Side-chain changes in a minibinder against an Rrf2 family regulator

The starting design was an 88-residue minibinder that laid its second and third helices against a bacterial Rrf2 family transcriptional regulator. All structures were modelled, so every effect on binding described here is a prediction.

Target sequence: MLLSTKITYSVRSLAYIANYVSGQRPIPLSEIAEVEGISLHYLEQLFNKLRRGGIVNSVRGPKGGFLLARPATAISIDDIIQVLGIEVFSNLAEGDGTEAPSDRSCIHGTGRMWVEFRDYIRTYLGHRTLQEIIDDCHQKAGDAAVSSGSHVA

Starting binder sequence: MSLEELIELAKSPNLTKDEREEVKDEMMDYFMEKLEERKEEGGDPEDLQRYMKEIEELYREYDNGKTDDEALAELAERYEEIMERLLQ

This is the structural model for those sequences.
């Protein structure tokens, strides 16, 4: 799968925090764990990496938790992937030290295609922001409310 | 890294504190990925919830203890037992 569980859970958790930033309170991980159905211990692991990578800041104390370190418009999905240390399609990257099994192998032709695909995906994700995910969540919620009250052709 | 490689690494002697934490984290990453795969394959929600609770308790016990080489090796053995059931 292109997006791992680590990426998916991190994006969902960050979107939850960003969605409630208008109140500007830190969000405790226990709240995210409860709402999103994610292991609290796993969230602690993920948020350690996100904090060290500058995606979130921690706030200590009984009303503590996490805040985004910068606006959701300034956090790309690729930023999150890089902080988590995930190599997208690294096994398919040409020049990773892998040599062709034989001179009759088509690995060079297929490898170049996968490198181009990886680069397109990285470029796409580099332009997708956390804010866009939040906006999509609000749009879908609004669409669901409208659809439930109208005739569907 | 394969599950067998992770378990072997976790049972290795003379890991640094940082190395033990990294291995522990990689094991959790592996478990969560496999848990989600089983969920997508239509695994029994009650079984999957039980495995998640067992892992949570196991990691809590580790974090509240000594967290030395022996503690990590014990974590890895119990983790492996849970993984065997999950992957069946």
């Amino acid at each position: 799968m292109l997006l791992s569980t680590k990426i998916t859970y991190s994006v969902r958790s960050l979107a939850y925090i960003a969605n409630y930033v208008s109140g500007q309170r830190p969000i405790p991980l226990s709240e995210i764990a409860e709402v999103e159905g994610i292991s609290l211990h796993y969230l602690e692991q993920l948020f350690n990496k996100l904090r060290r990578g500058g995606i979130v800041n921690s706030v200590r104390g009984p009303k503590g938790g996490f805040l985004l370190a910068r606006p959701a418009t300034a956090i790309s999905i690729d930023d999150i992937i890089q902080v988590l240390g995930i190599e997208v399609f690294s096994n398919l990257a040409e020049g990773d030290g892998t040599e062709a099994p034989s001179d009759r192998s088509c690995i060079h032709g297929t490898g170049r295609m996968w490198v181009e695909f990886r680069d397109y995906i990285r470029t796409y994700l580099g332009h997708r922001t956390l804010q866009e995910i939040i906006d999509d969540c609000h749009q879908k919620a609004g669409d669901a409310a409208v659809s439930s009250g109208s005739h569907v052709a | 890294m394969s599950l067998e490689e992770l378990i072997e690494l976790a049972k290795s002697p003379n890991l640094t504190k940082d190395e033990r934490e990294e291995v522990k984290d990689e094991m959790m990453d592996y478990f969560m990925e496999k848990l989600e795969e089983r969920k997508e394959e239509g695994g029994d929600p009650e079984d999957l919830q039980r495995y998640m609770k067992e892992i949570e308790e196991l990691y809590r016990e580790y974090d509240n203890g000594k967290t030395d080489d022996e503690a990590l090796a014990e974590l890895a053995e119990r983790y492996e037992e849970i993984m065997e059931r999950l992957l069946q």

The binder's second helix ran past target Thr5, Lys6, Tyr9, Tyr42 and Gln45. Its third helix met target Ser39, Leu40 and His41, where a loop turns into a helix. Each candidate was made from the working design, the best found up to that point.

The first candidate combined Glu33His, Glu56Arg and Asp63Glu. Glu33 had hydrogen-bonded to target Thr5, Glu56 to Ser39 and the Leu40 backbone, and Asp63 to His41. Predicted affinity was far lower, and no reliable placement emerged. Arginine cannot accept hydrogen bonds as glutamate does, which may have mattered at position 56.

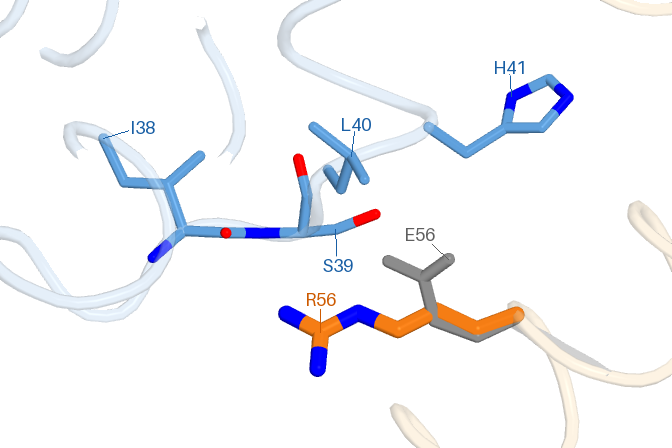
Glu56Arg overlaid on the earlier pose near target Ser39, Leu40 and His41, with the old side chain gray, the new one orange and target residues blue. Here and below, any dashes link polar atoms that lie close in one sampled model; the description keeps to bonds found in a majority of the models.

Asp25Glu, Glu56Lys and Asp63Ala came next, altering the contact of Asp25 with target Gln45 and the same two third-helix acids. By the model, this candidate was much less likely to bind, and its position was uncertain. Losing two carboxylates around target Ser39 and His41 was a plausible cause.

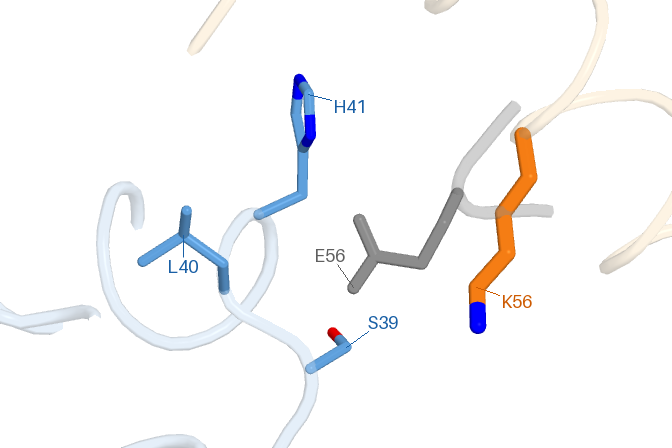
Glu56Lys beside target Ser39, Leu40 and His41.

The third candidate carried Met28Leu, Glu36His and Glu56Asp. Met28 had rested against target His41, Tyr42 and Gln45, binder Glu36 had touched Thr5 and hydrogen-bonded to Tyr9, and Glu56 had held Ser39 and Leu40. Predicted affinity rose greatly, and this became the working design. Leu28 still met both rings, and His36 kept the Tyr9 bond. Asp56 retained the bonds of glutamate and added others to the side chain and backbone of target His41, while binder Met52 reached target Gly37 and Ile38. The shorter acid may have fitted better against the backbone NH groups exposed at the start of the target helix, although no change was tested alone.

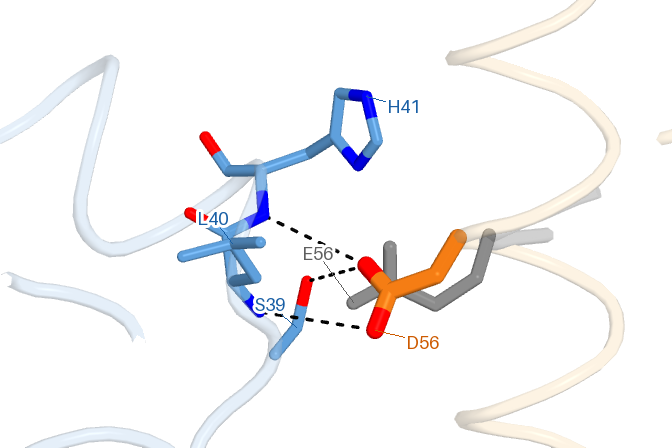
Glu56Asp with target Ser39, Leu40 and His41.

Asp25Arg and Met32Leu were then paired. Asp25 had leaned on target Gln45, and Met32 had lain among Tyr9, Ile38, Ser39 and Tyr42. The model gave much lower affinity and no dependable pose. Branched leucine may have fitted worse than flexible methionine, or arginine may have been repelled by nearby target Lys49.

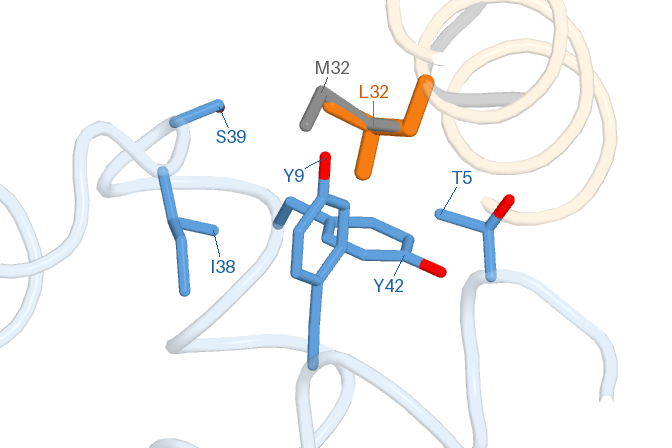
Met32Leu overlaid on the earlier pose among target Tyr9, Ile38, Ser39 and Tyr42.

Asp56Ile with Arg60Asn replaced the acid bonded to target Ser39, Leu40 and His41, along with an arginine lying against His41. Binding became far less likely in the model, which could not settle on an arrangement. Isoleucine has no polar side-chain atoms and presumably left those target groups without a partner.

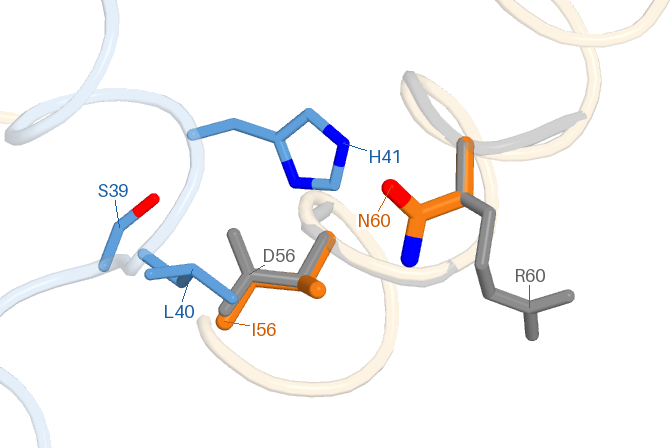
Asp56Ile and Arg60Asn overlaid on the earlier pose by target Ser39, Leu40 and His41.

In the sixth candidate, Asp25Glu and Arg60Asp changed residues that touched target Gln45 and His41, respectively. Predicted affinity was higher, and both changes were carried forward. Glu25 stayed against Gln45, which binder Leu28 now also reached, and Asp60 hydrogen-bonded to His41. An acid may have suited the histidine better than arginine did, and the longer Glu25 may have brought its charge closer to target Lys49.

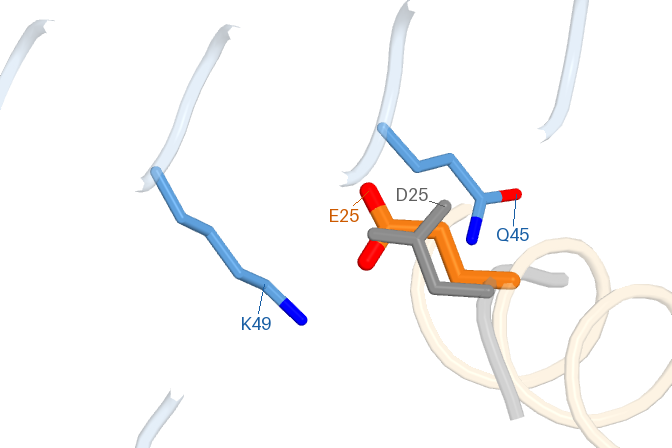
Asp25Glu near target Gln45 and Lys49.

Lys24Gln, Asp56Asn and Asp63Ser followed. Lys24 and Asp63 had only grazed target Gln45 and His41, whereas Asp56 was closely engaged with Ser39 through His41. A large drop in predicted affinity resulted. Gln24 and Ser63 remained peripheral, but Asn56 kept only its Ser39 contacts and lost the bonds to the Leu40 and His41 backbone. This suggested that the shape of aspartate was insufficient without its charge and second accepting oxygen.

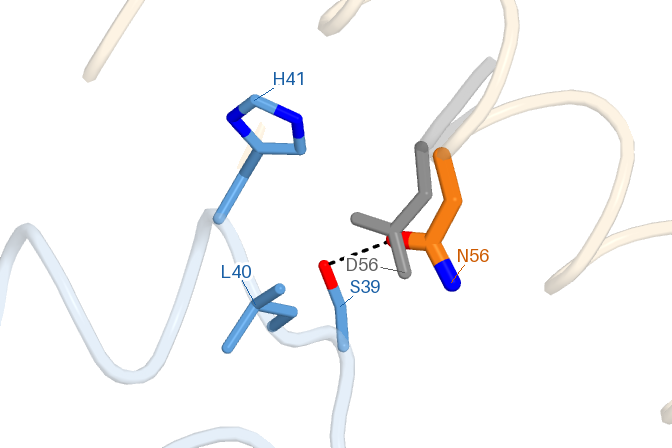
Asp56Asn beside target Ser39, Leu40 and His41.

The eighth candidate joined Glu25Asp, Asp29Asn and Asp56Lys. Glu25 had touched target Gln45, Asp29 had formed a salt bridge with Lys6 and a hydrogen bond with Gln45, and Asp56 had gripped the start of the helix. It was far less likely to bind, by the model, and lacked a trustworthy pose. Neutralizing one acid and reversing the charge of another probably weakened both helices' contacts.

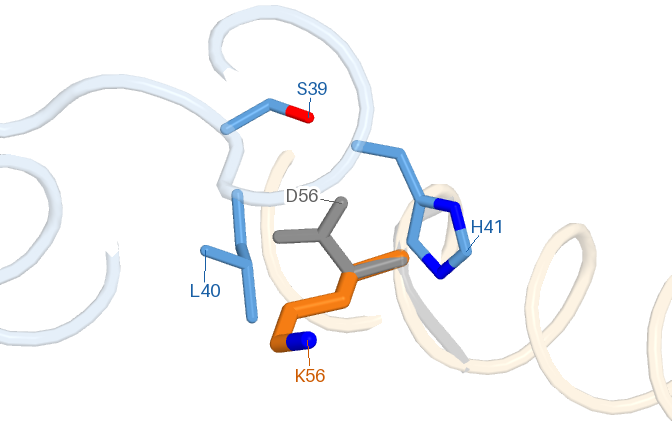
Asp56Lys overlaid on the earlier pose at target Ser39, Leu40 and His41.

Asp29Glu, Met32Gln and Asp56Gln altered the partner of target Lys6, the methionine against Tyr9 and Tyr42, and the acid at Ser39. Computed affinity fell sharply, leaving the binding geometry unresolved. A polar amide may have been a poor neighbour for the tyrosines, and Gln56 was both longer than aspartate and uncharged.

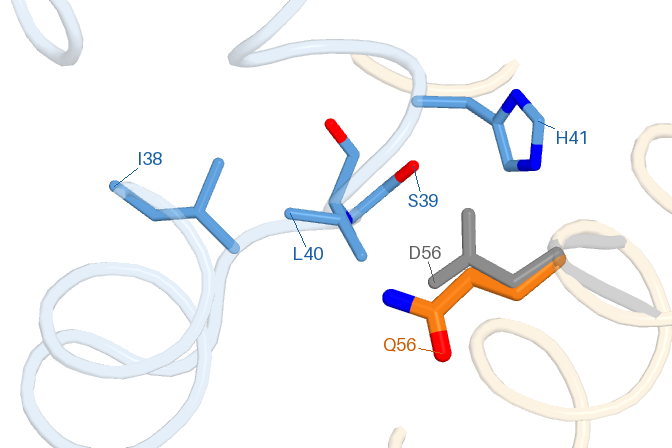
Asp56Gln overlaid on the earlier pose near target Ile38 through His41.

Next, Glu25Ile replaced the acid against target Gln45, while Asp29Glu and Asp56Glu lengthened those bonded to Lys6 and Ser39. Predicted affinity was much lower. Ile25 still touched Gln45, and Glu29 kept the salt bridge but lost its Gln45 bond. Glu56 kept most contacts, though not the bond to the His41 backbone, and binder His36 lost its bond to target Tyr9. Charge alone seemed insufficient, with the longer acids perhaps shifting the binder.

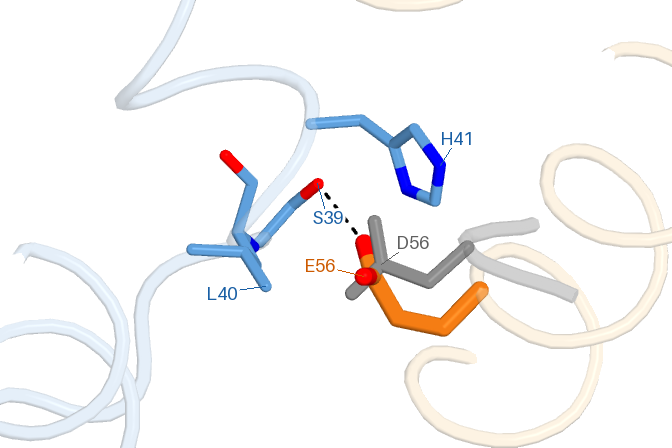
Asp56Glu with target Ser39, Leu40 and His41.

Asp56Ser and Asp60Ser exchanged two acids, one bonded to target Ser39 and the adjoining backbone, the other to His41. The model made this candidate much less likely to bind and could not place it with confidence. Short, neutral hydroxyls probably could not reproduce the carboxylates' hydrogen bonds.

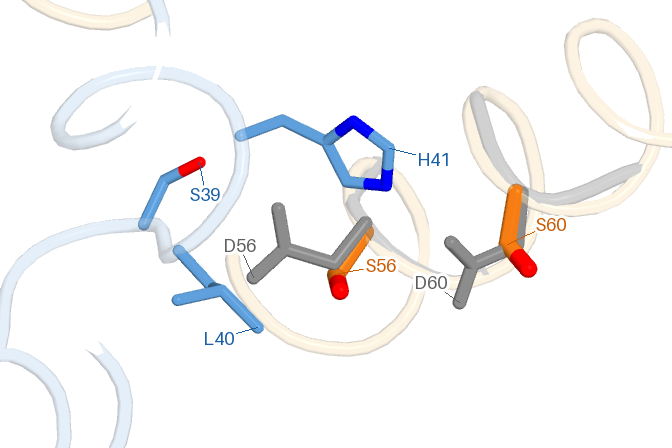
Asp56Ser and Asp60Ser overlaid on the earlier pose by target Ser39, Leu40 and His41.

The twelfth candidate contained Leu28Lys, Asp29Phe and Lys39Leu. Leu28 had nestled against target His41, Tyr42 and Gln45, Asp29 had paired with Lys6, and Lys39 had brushed Tyr9 and Gly37. Affinity was predicted to be far lower, with no clear pose. Placing a charge in a packing position while removing the salt bridge could explain the loss.

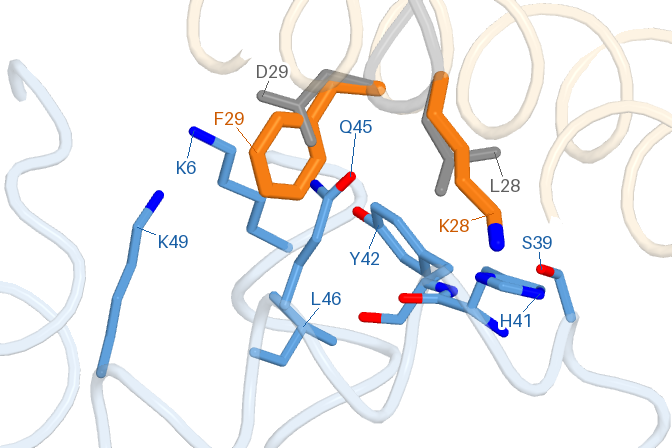
Leu28Lys and Asp29Phe overlaid on the earlier pose near target Lys6, His41, Tyr42 and Gln45.

Lys39Asn and Tyr59His changed the lysine skimming target Tyr9 and Gly37 and the ring resting on His41. Predicted affinity decreased. His59 still met His41, but Asn39 made no lasting contact, binder His36 lost Tyr9, and Asp60 no longer lay against His41. The smaller residues may have supported their neighbours less well.

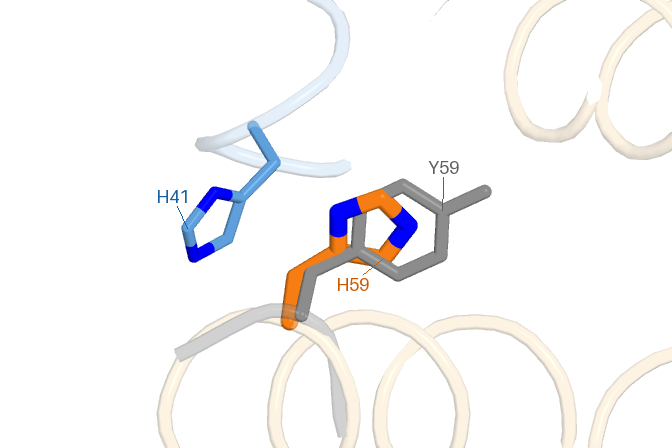
Tyr59His against target His41.

Lys24Arg and Lys39Arg replaced two lysines in faint contact with the target, the first at Gln45 and the second at Tyr9 and Gly37. This candidate was more likely to bind, by the model, and became the working design. Arg24 hydrogen-bonded to Gln45, and Arg39 to Tyr9 and the Gly37 backbone, although binder Asp60 lost its bond to His41. The reach and multiple donors of arginine probably secured these marginal contacts.

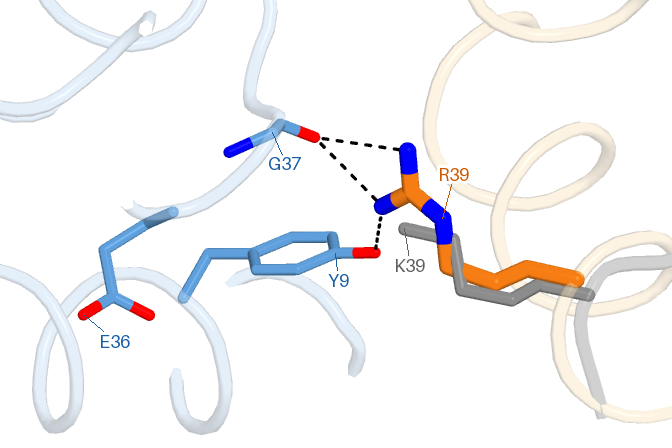
Lys39Arg near target Tyr9, Glu36 and Gly37.

Asp29Asn, His36Ser and Asp60Asn were then combined. Asp29 had bonded to target Lys6 and Gln45, His36 had met Thr5 and bonded to Tyr9, and Asp60 had touched His41. The model returned a lower affinity. Asn29 kept the Gln45 bond but lost the salt bridge, Ser36 scarcely reached the target, and Asn60 stayed against His41. The lost charge pair and ring contact were the likeliest causes.

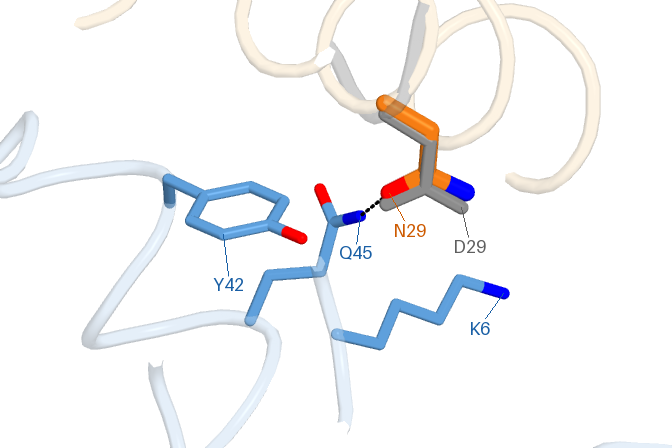
Asp29Asn among target Lys6, Tyr42 and Gln45.

Arg24Gln and Asp56Asn altered the arginine bonded to target Gln45 and the acid bonded to Ser39, Leu40 and His41. Binding was less likely in the model. Gln24 lost the Gln45 bond, Asn56 again lost side-chain bonds to the target backbone, and binder Glu25 lost a salt bridge with target Lys49. New bonds from binder Asp60 and Asp63 to His41 apparently did not compensate.

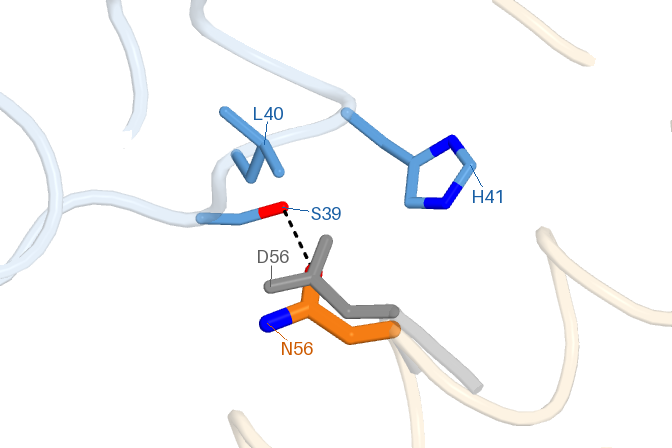
Asp56Asn next to target Ser39, Leu40 and His41.

Glu33Leu and His36Leu replaced an acid by then only grazing target Thr5 and the histidine that met Thr5 and bonded to Tyr9. Predicted affinity went down. Leu33 merely brushed target Met1, Leu2 and Thr5. Leu36 touched Tyr9 without a hydrogen bond, and binder Arg39 also lost its bond there, suggesting that this tyrosine needed polar partners as well as packing.

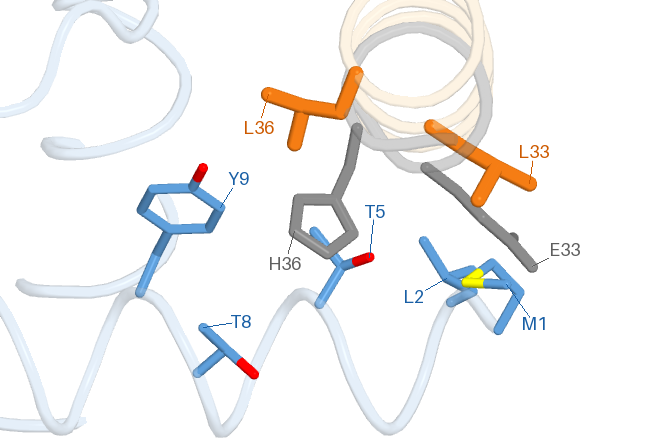
His36Leu and Glu33Leu near target Met1, Leu2, Thr5 and Tyr9.

The best design overall was the fourteenth candidate, which carried Lys24Arg, Asp25Glu, Met28Leu, Glu36His, Lys39Arg, Glu56Asp and Arg60Asp. Its modelled interface was confident, and its predicted affinity was far higher than that of the starting design.

Final binder sequence: MSLEELIELAKSPNLTKDEREEVREEMLDYFMEKLHERREEGGDPEDLQRYMKEIDELYDEYDNGKTDDEALAELAERYEEIMERLLQ

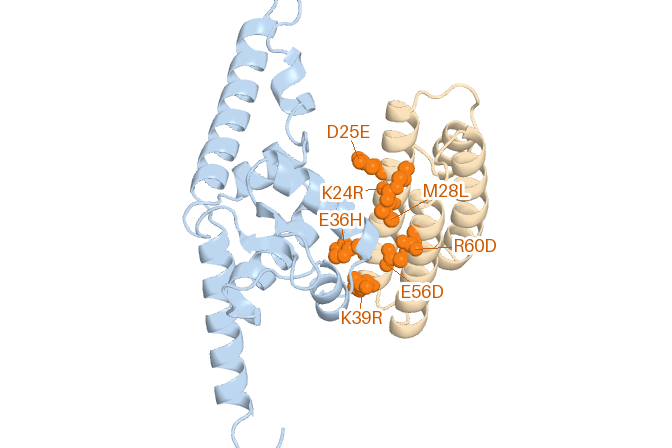
The final complex, with the target pale blue, the binder pale orange and side chains that differ from the start as orange spheres.

Because changes always came in groups, preferences at single positions remained inferences. The predictions most consistently favored aspartate at binder position 56, accepting hydrogen bonds from target Ser39 and the Leu40 and His41 backbone. Every candidate that replaced it, even with asparagine or glutamate, had lower predicted affinity. Beside it, they favored Tyr59 and Asp60 against target His41.

On the second helix, the predictions favored nonpolar Leu28 and Met32 around target Tyr42, Asp29 for target Lys6 and Gln45, and Glu25 near Gln45 and Lys49. At the edges they favored side chains able to reach the target and hydrogen-bond to it: Arg24 for Gln45, and His36 and Arg39 for Tyr9 and the Gly37 backbone. They argued against positive charge at binder positions 28 and 56, removing the acid at 29, and small or purely hydrophobic replacements for the polar partners of target Tyr9.